# Reading a minibinder's interface with a group II intron maturase domain

The target is a bacterial group II intron maturase-specific domain-containing protein, and the sequence shown may be just one domain of it.

Target sequence: MARFKERVRKLTSRTRGISLVGMVHDLAEYLREWIGYFGRCETPEVLDKLEKWLRRRLRSMVWKQWKRGTTRYRELRKRGIAAQDAAKTAGSSDGPWHLANTPALKIALSNTYFASLGLPELTAHG

Starting minibinder, 65 residues: DIFRFEMNALLNEAETILRRIREKFDKGEIEEDDLDDMYDLAYDFAETVERMKEVIDEEIERQAQ

Folding the sequences together gives this model.
Amino acid sequence: MARFKERVRKLTSRTRGISLVGMVHDLAEYLREWIGYFGRCETPEVLDKLEKWLRRRLRSMVWKQWKRGTTRYRELRKRGIAAQDAAKTAGSSDGPWHLANTPALKIALSNTYFASLGLPELTAHG
Amino acid sequence: DIFRFEMNALLNEAETILRRIREKFDKGEIEEDDLDDMYDLAYDFAETVERMKEVIDEEIERQAQ
Repeated sequence: MARFKERVRKLTSRTRGISLVGMVHDLAEYLREWIGYFGRCETPEVLDKLEKWLRRRLRSMVWKQWKRGTTRYRELRKRGIAAQDAAKTAGSSDGPWHLANTPALKIALSNTYFASLGLPELTAHG
Repeated sequence: DIFRFEMNALLNEAETILRRIREKFDKGEIEEDDLDDMYDLAYDFAETVERMKEVIDEEIERQAQ
């Protein structure tokens, strides 16, 4: 559990200076390996919790890569967020981890979006 | 000026993150999920500080020109 989060934090570190696509590619390699060794040993509830944490982490990292409020506003608008909500979110001082769990970021940086980048699922949906 | 604008934004962000950590710490009973959240808030705080150092370094270089 803690080793999983430590590895994911390393792979998604802002200081690596790599593209989102490259980051997801590296992460997908680790996740496939991790699922193969440990996925059968973990309960569905634990896997779901890790997956939600992972996606929140990815959303916070994307927010950090956008850096400036003007970029953040523009990117939210492109992803269908209404102007008032996009302006409020982009102008907020709440920090990336908190904002990553808001409706605006969950909608703008959806599970479908990350799947399109190649992010595998940790959980089996029967 | 760019330096002042960016530093103010980062300082406000750092203060907010620290306040949220304090709020979770001040709860009567701290659960595993609270500790996980505090850890990632602390991670956020550390990265905000790293960004401040970058902004300051950029200003040092600008003034040296």

The site on the target is largely helical and rich in basic residues, including K5, R9, R14, K49, R57 and K64. Its helices also supply W53, P96, W97 and H98, while loops contribute K67, R68, S93, D94 and G95. The binder faces this surface with helices 1 and 2.

All structures and effects on binding described here are computed predictions, not measurements. Each variant is compared with the baseline, the best design up to that point.

## 1. Y43E

Is the Y43E variant worth synthesizing if the goal is tighter binding?

Result: Yes, likely worth it. Predicted binding improves greatly, and Y43E enters the baseline. On binder helix 2, Y43 lies against target R9 and R57, hydrogen bonding to R57 and the R9 backbone. Glutamate trades these contacts for a salt bridge with R57, which suggests that this basic patch suits a negative charge better than an aromatic ring.

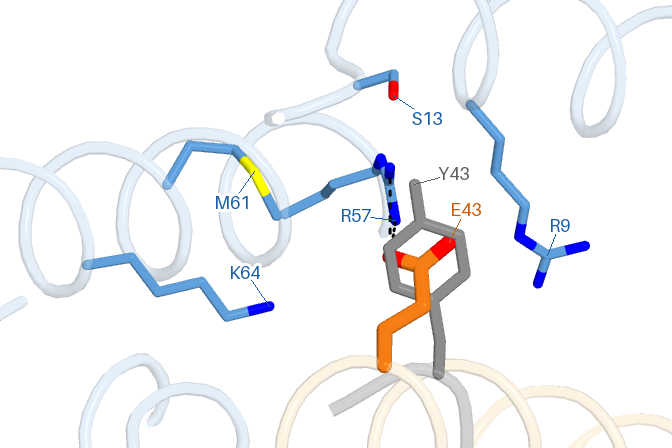
Y43E, with the old side chain in gray, the new one in orange, and target residues including R9 and R57 in blue. The close-ups each come from a single predicted structure, whose polar contacts are dashed; the discussion ignores those that don't recur across predictions.

## 2. E43Q

What does E43Q do to binding?

Result: It sharply weakens predicted binding, so E43 stays. Glutamine loses the salt bridge to target R57 and finds no lasting partner. Since it is nearly the same shape as glutamate, charge is probably what matters here.

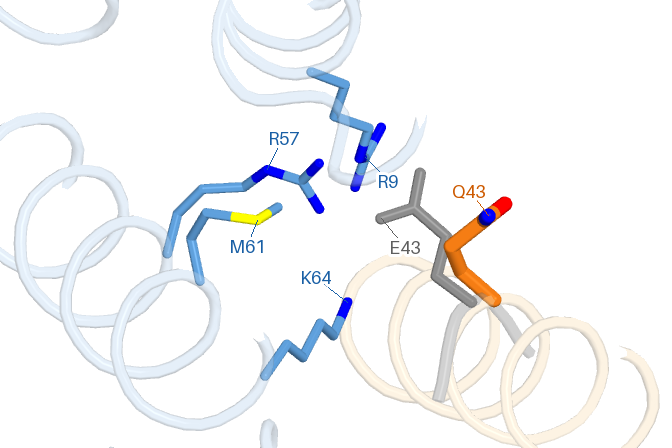
E43Q beside target R9, R57, M61 and K64.

## 3. D40E

Is D40E harmful or helpful to the complex with the target?

Result: Helpful, by prediction, and the baseline becomes Y43E + D40E. At this helix 2 position, either acid forms salt bridges with target R9 and R57 and rests against W97. Nearby, binder D37 loses its bridge to target R56. The contacts do not explain the gain, though the longer side chain may reach the arginines more comfortably.

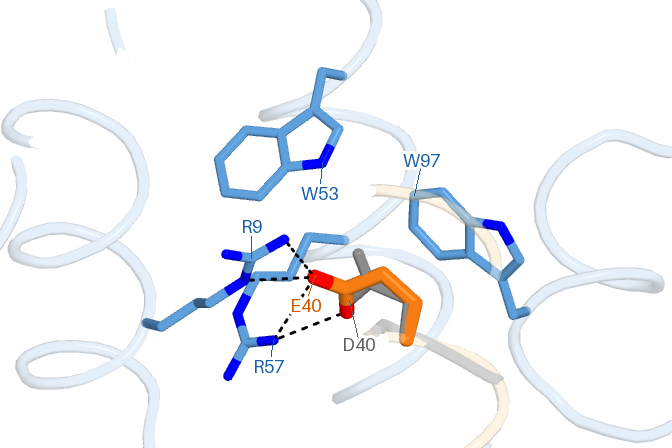
D40E among target R9, W53, R57 and W97.

## 4. D44L

Does the D44L variant bind the target more tightly than the baseline does?

Result: No, it is predicted to bind far less tightly. D44, on binder helix 2, forms a salt bridge with target K64, sits against P96 and W97, and hydrogen bonds to the W97 backbone. Leucine touches these residues and target R14, but its hydrocarbon side chain can make neither polar interaction. A new bridge from binder E13 to target K64 apparently cannot compensate.

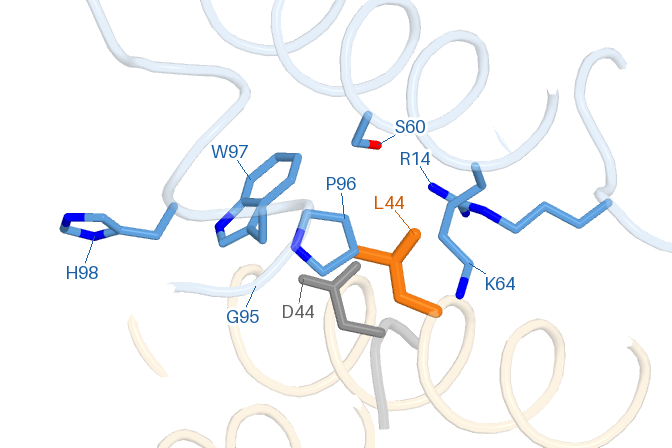
D44L with target R14, K64, P96 and W97.

## 5. E47H

Would the E47H variant bind the target better or worse than the baseline?

Result: Neither; predicted binding is about the same, and E47 stays. This helix 2 glutamate forms a salt bridge with target R14 and leans on K64. Histidine touches both and hydrogen bonds to R14, while binder E50 picks up a bridge to that arginine. The original charge pair seems replaceable.

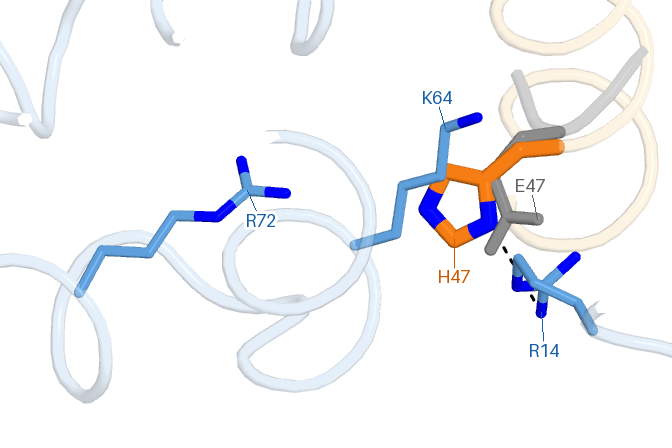
E47H near target R14, K64 and R72.

## 6. E40L

Is the E40L variant worth making for tighter binding?

Result: No, it is expected to bind worse. Leucine makes packing contacts with target R9, W53 and W97 but gives up the salt bridges to R9 and R57. Despite the neighboring tryptophans, hydrophobic contact seems a poor exchange for charge pairing.

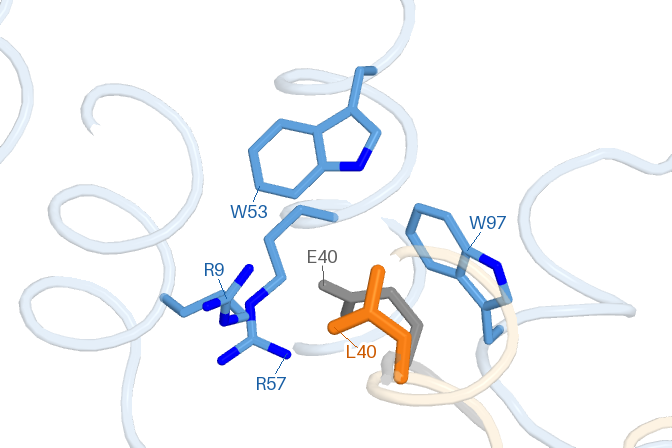
E40L among target R9, W53, R57 and W97.

## 7. R51S

What does R51S do to binding?

Result: Nothing notable; modelled binding holds steady, and the baseline keeps R51. On binder helix 2, this arginine rests against target K67 and sits close to the positive charge of R68. Serine has no persistent contact with the target. Lost packing and relieved repulsion may cancel, or both may be minor.

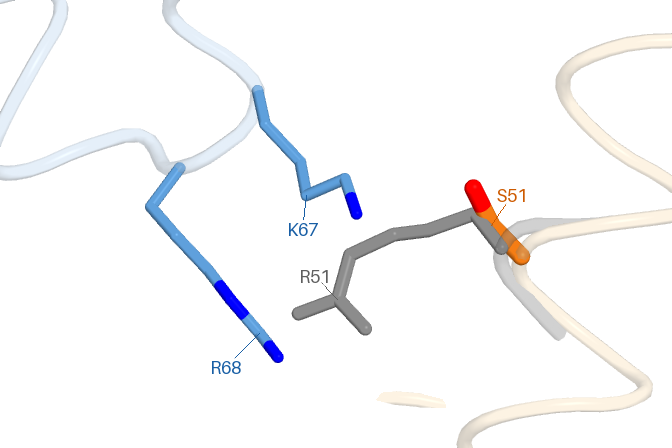
R51S beside target K67 and R68.

## 8. E47K

Is E47K harmful or helpful to the complex?

Result: Very harmful, according to the prediction. Lysine still touches target R14, but the salt bridge and the contact with target K64 disappear. The binder shifts position, and its E6 and E13 lose contacts with the target's loops. Placing a positive charge near R14 and K64 plausibly drives the disruption.

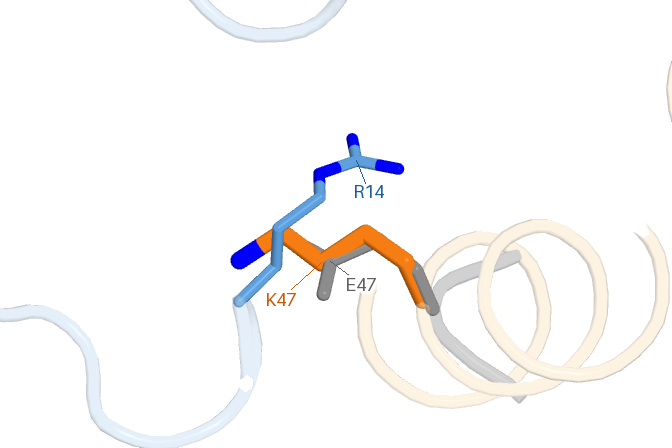
E47K beside target R14, with the old binder overlaid on the new pose.

## 9. E47D

Does the E47D variant bind more tightly than the baseline does?

Result: No, it is predicted to bind about as tightly, and it is not carried forward. Aspartate preserves the salt bridge with target R14 and the packing against K64. A shorter acid apparently reaches well enough.

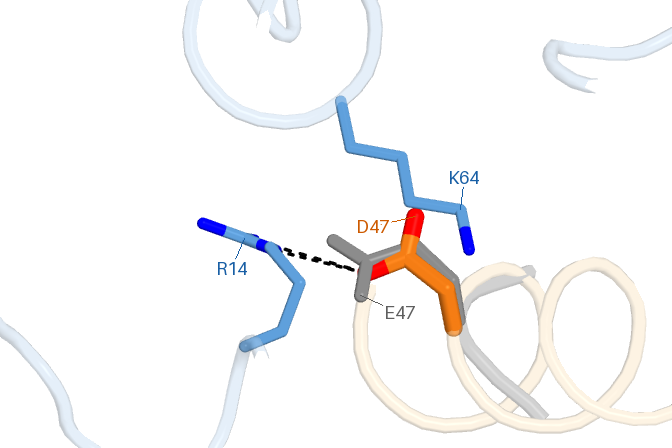
E47D with target R14 and K64.

## 10. D44T

Would the D44T variant bind better or worse than the baseline?

Result: Far worse, by prediction. Threonine touches target K64 and P96, but loses the K64 salt bridge along with the packing and backbone hydrogen bond at W97. Binder E43 now pairs with K64, without rescuing the variant. Being small and polar seems insufficient where a carboxylate fits.

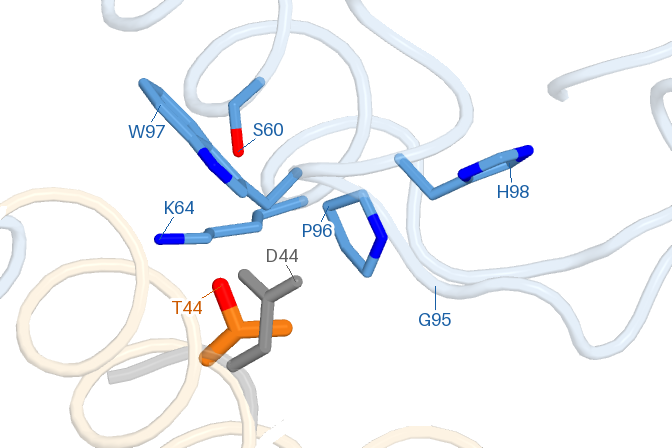
D44T near target K64, P96 and W97.

## 11. D44W

Is the D44W variant worth synthesizing for tighter binding?

Result: No, it is expected to bind much worse. Tryptophan lies against target K64, G95 and P96, with no salt bridge to K64 or hydrogen bond to W97. The binder also settles into a different position, and its E6 parts from target R68. Bulk may add to the cost of losing the acid.

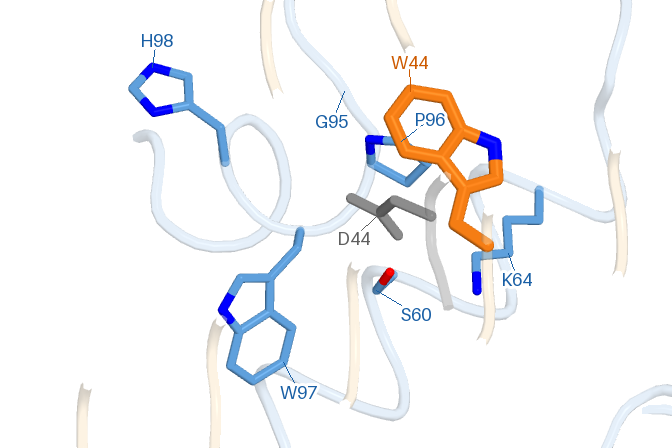
D44W with target K64, G95, P96 and W97.

## 12. E13A

What does E13A do to binding?

Result: It weakens predicted binding. E13, on binder helix 1, lies along the target loop at S93 and G95, whereas alanine only grazes S93. Binder R20 also loses hydrogen bonds to target D94 and H98. A methyl group may be too small to cover this loop.

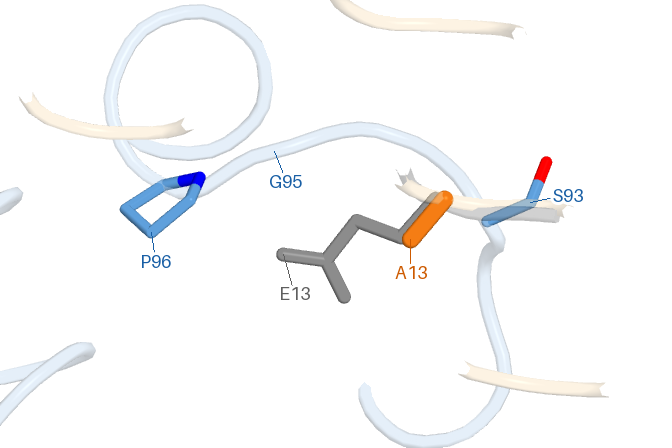
E13A beside target S93, G95 and P96.

## 13. E47S

Is E47S harmful or helpful to the complex?

Result: Neither; it is modelled as roughly neutral, and E47 stays. Serine remains in contact with target R14 and K64 but forms no salt bridge. That bridge therefore looks dispensable, and the E47K penalty more likely comes from adding lysine than from removing the acid.

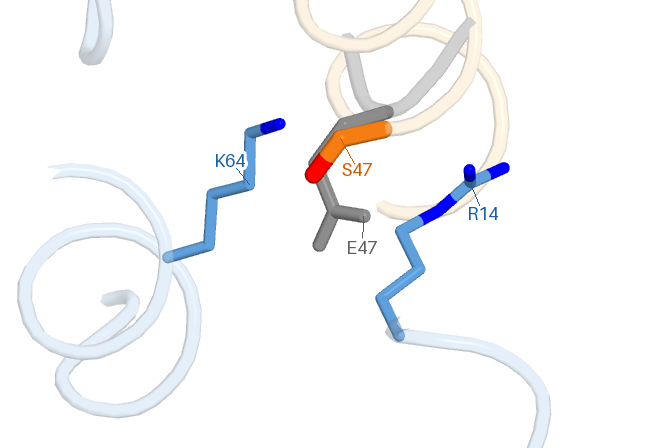
E47S with target R14 and K64.

## 14. D44Y

Does the D44Y variant bind more tightly than the baseline does?

Result: No, far less tightly in the prediction. Tyrosine contacts target K64 and P96 but loses the K64 salt bridge and the hold on W97. Binder E47 pairs with K64 instead. As with leucine and threonine, an acid elsewhere does not appear to replace D44, perhaps because the bond to the W97 backbone is still missing.

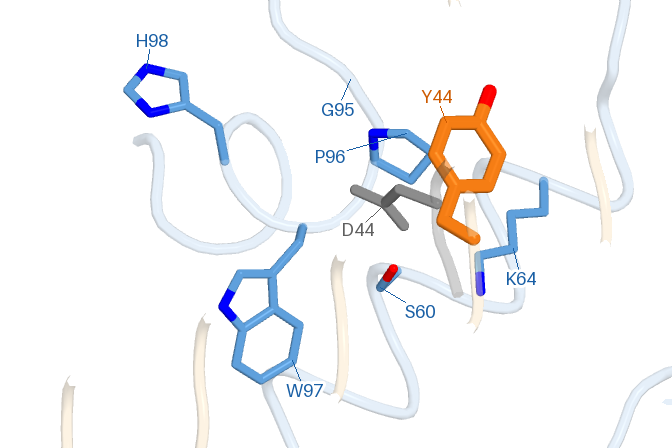
D44Y near target K64, P96 and W97.

## 15. R20N

Would the R20N variant bind better or worse than the baseline?

Result: Neither; computed binding is about the same, and R20 stays. From binder helix 1, arginine lies against target D94 and H98, forming a salt bridge with D94 and hydrogen bonds to H98 and the D94 backbone. Asparagine merely brushes D94. The contacts would suggest a penalty, so this network probably contributes less than it appears to.

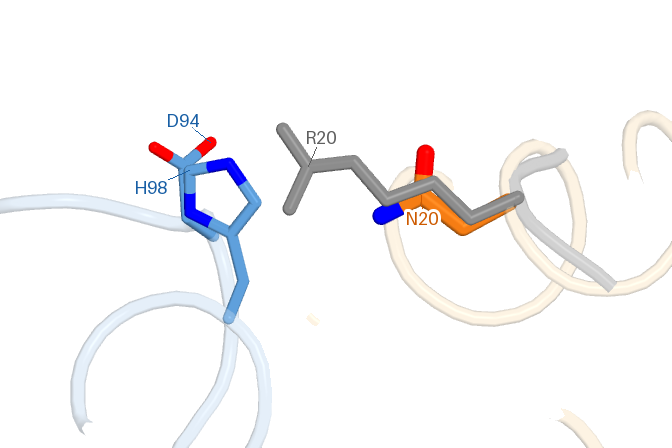
R20N beside target D94 and H98.

## 16. D33Q

Is the D33Q variant worth making if the goal is tighter binding?

Result: Probably not; predicted binding looks unchanged, and D33 stays. This aspartate, early in binder helix 2, forms a salt bridge with target K49, while glutamine makes no stable contact. The pair may be exposed enough to water that it adds little.

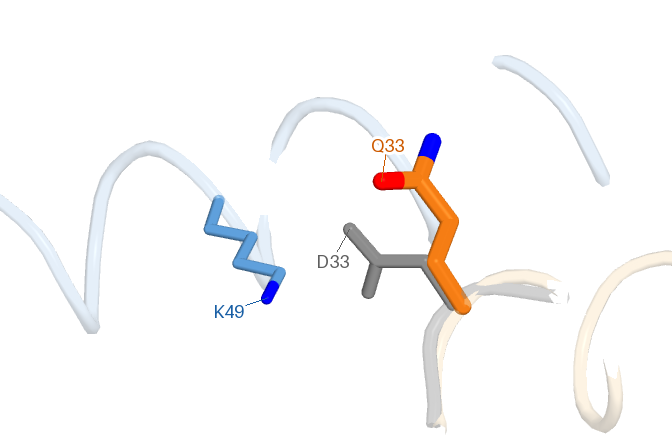
D33Q near target K49.

## 17. E13L

What does E13L do to binding?

Result: Nothing notable; predicted binding holds steady, and E13 stays. Leucine rests against target D94 in place of S93 and G95. Binder R20 loses the same contacts as in E13A, so those losses alone are unlikely to explain alanine's penalty. Position 13 seems to need enough size to meet the loop, with or without a charge.

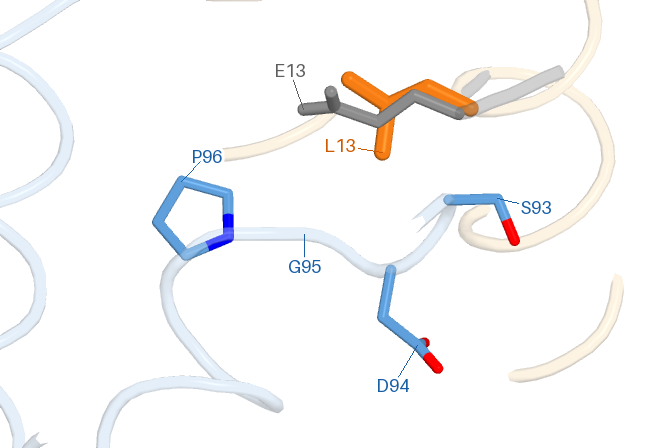
E13L with target S93, D94, G95 and P96.

## 18. E40W

Is E40W harmful or helpful to the complex?

Result: Strongly harmful, by prediction. Tryptophan contacts target R9, W53, R57 and W97, but the salt bridges to the arginines are gone. As with leucine, packing does not seem to replace charge, and the large ring may also crowd the site.

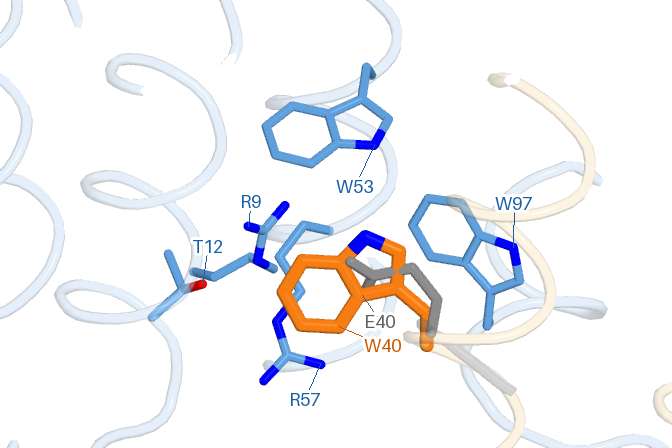
E40W among target R9, W53, R57 and W97.

## 19. R20H

Does the R20H variant bind more tightly than the baseline does?

Result: No, it is expected to bind about as tightly, so the baseline stands. Histidine stays against target H98 but loses arginine's hydrogen bonds and its salt bridge with target D94. Together with R20N, this suggests a tolerant position.

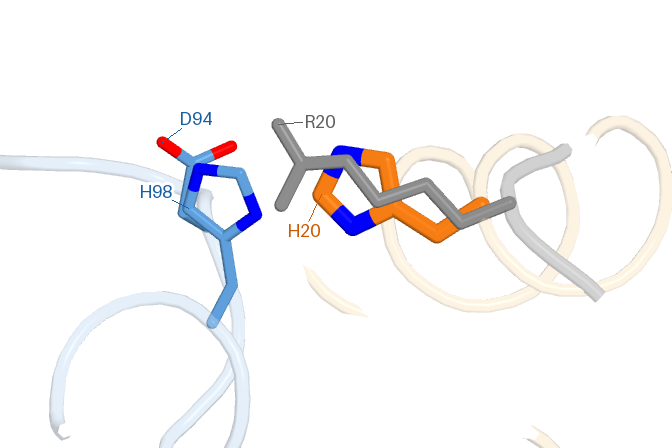
R20H beside target D94 and H98.

## The best design

The best design is Y43E + D40E. It is predicted to bind far better than the starting design, and its interface is modelled with confidence.

Final sequence: DIFRFEMNALLNEAETILRRIREKFDKGEIEEDDLDDMYELAEDFAETVERMKEVIDEEIERQAQ

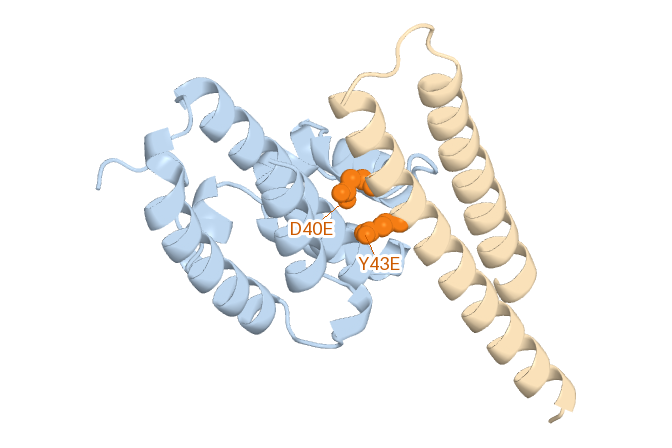
The whole final complex, with the target in pale blue, the binder in pale orange, and the Y43E + D40E side chains as orange spheres.

## What this target wants from a binder

The predictions favor a cluster of acids at positions 40, 43 and 44 of binder helix 2. Position 40 does best with glutamate, which pairs with target R9 and R57 and ranks above aspartate. Position 43 also favors glutamate, paired with target R57. Position 44 favors aspartate, which engages both target K64 and the W97 backbone; every replacement tried is far worse, although none is an acid.

Other binder positions allow more freedom. Position 13 accepts glutamate or leucine against the target loop, and position 47 accepts glutamate, aspartate, histidine or serine. The substitutions tried at 20, 33 and 51 make little predicted difference, even where they remove a salt bridge.

The predictions disfavor uncharged replacements in the acidic cluster, even those that offer new packing, as well as alanine at binder position 13 and lysine at binder position 47, next to target R14 and K64.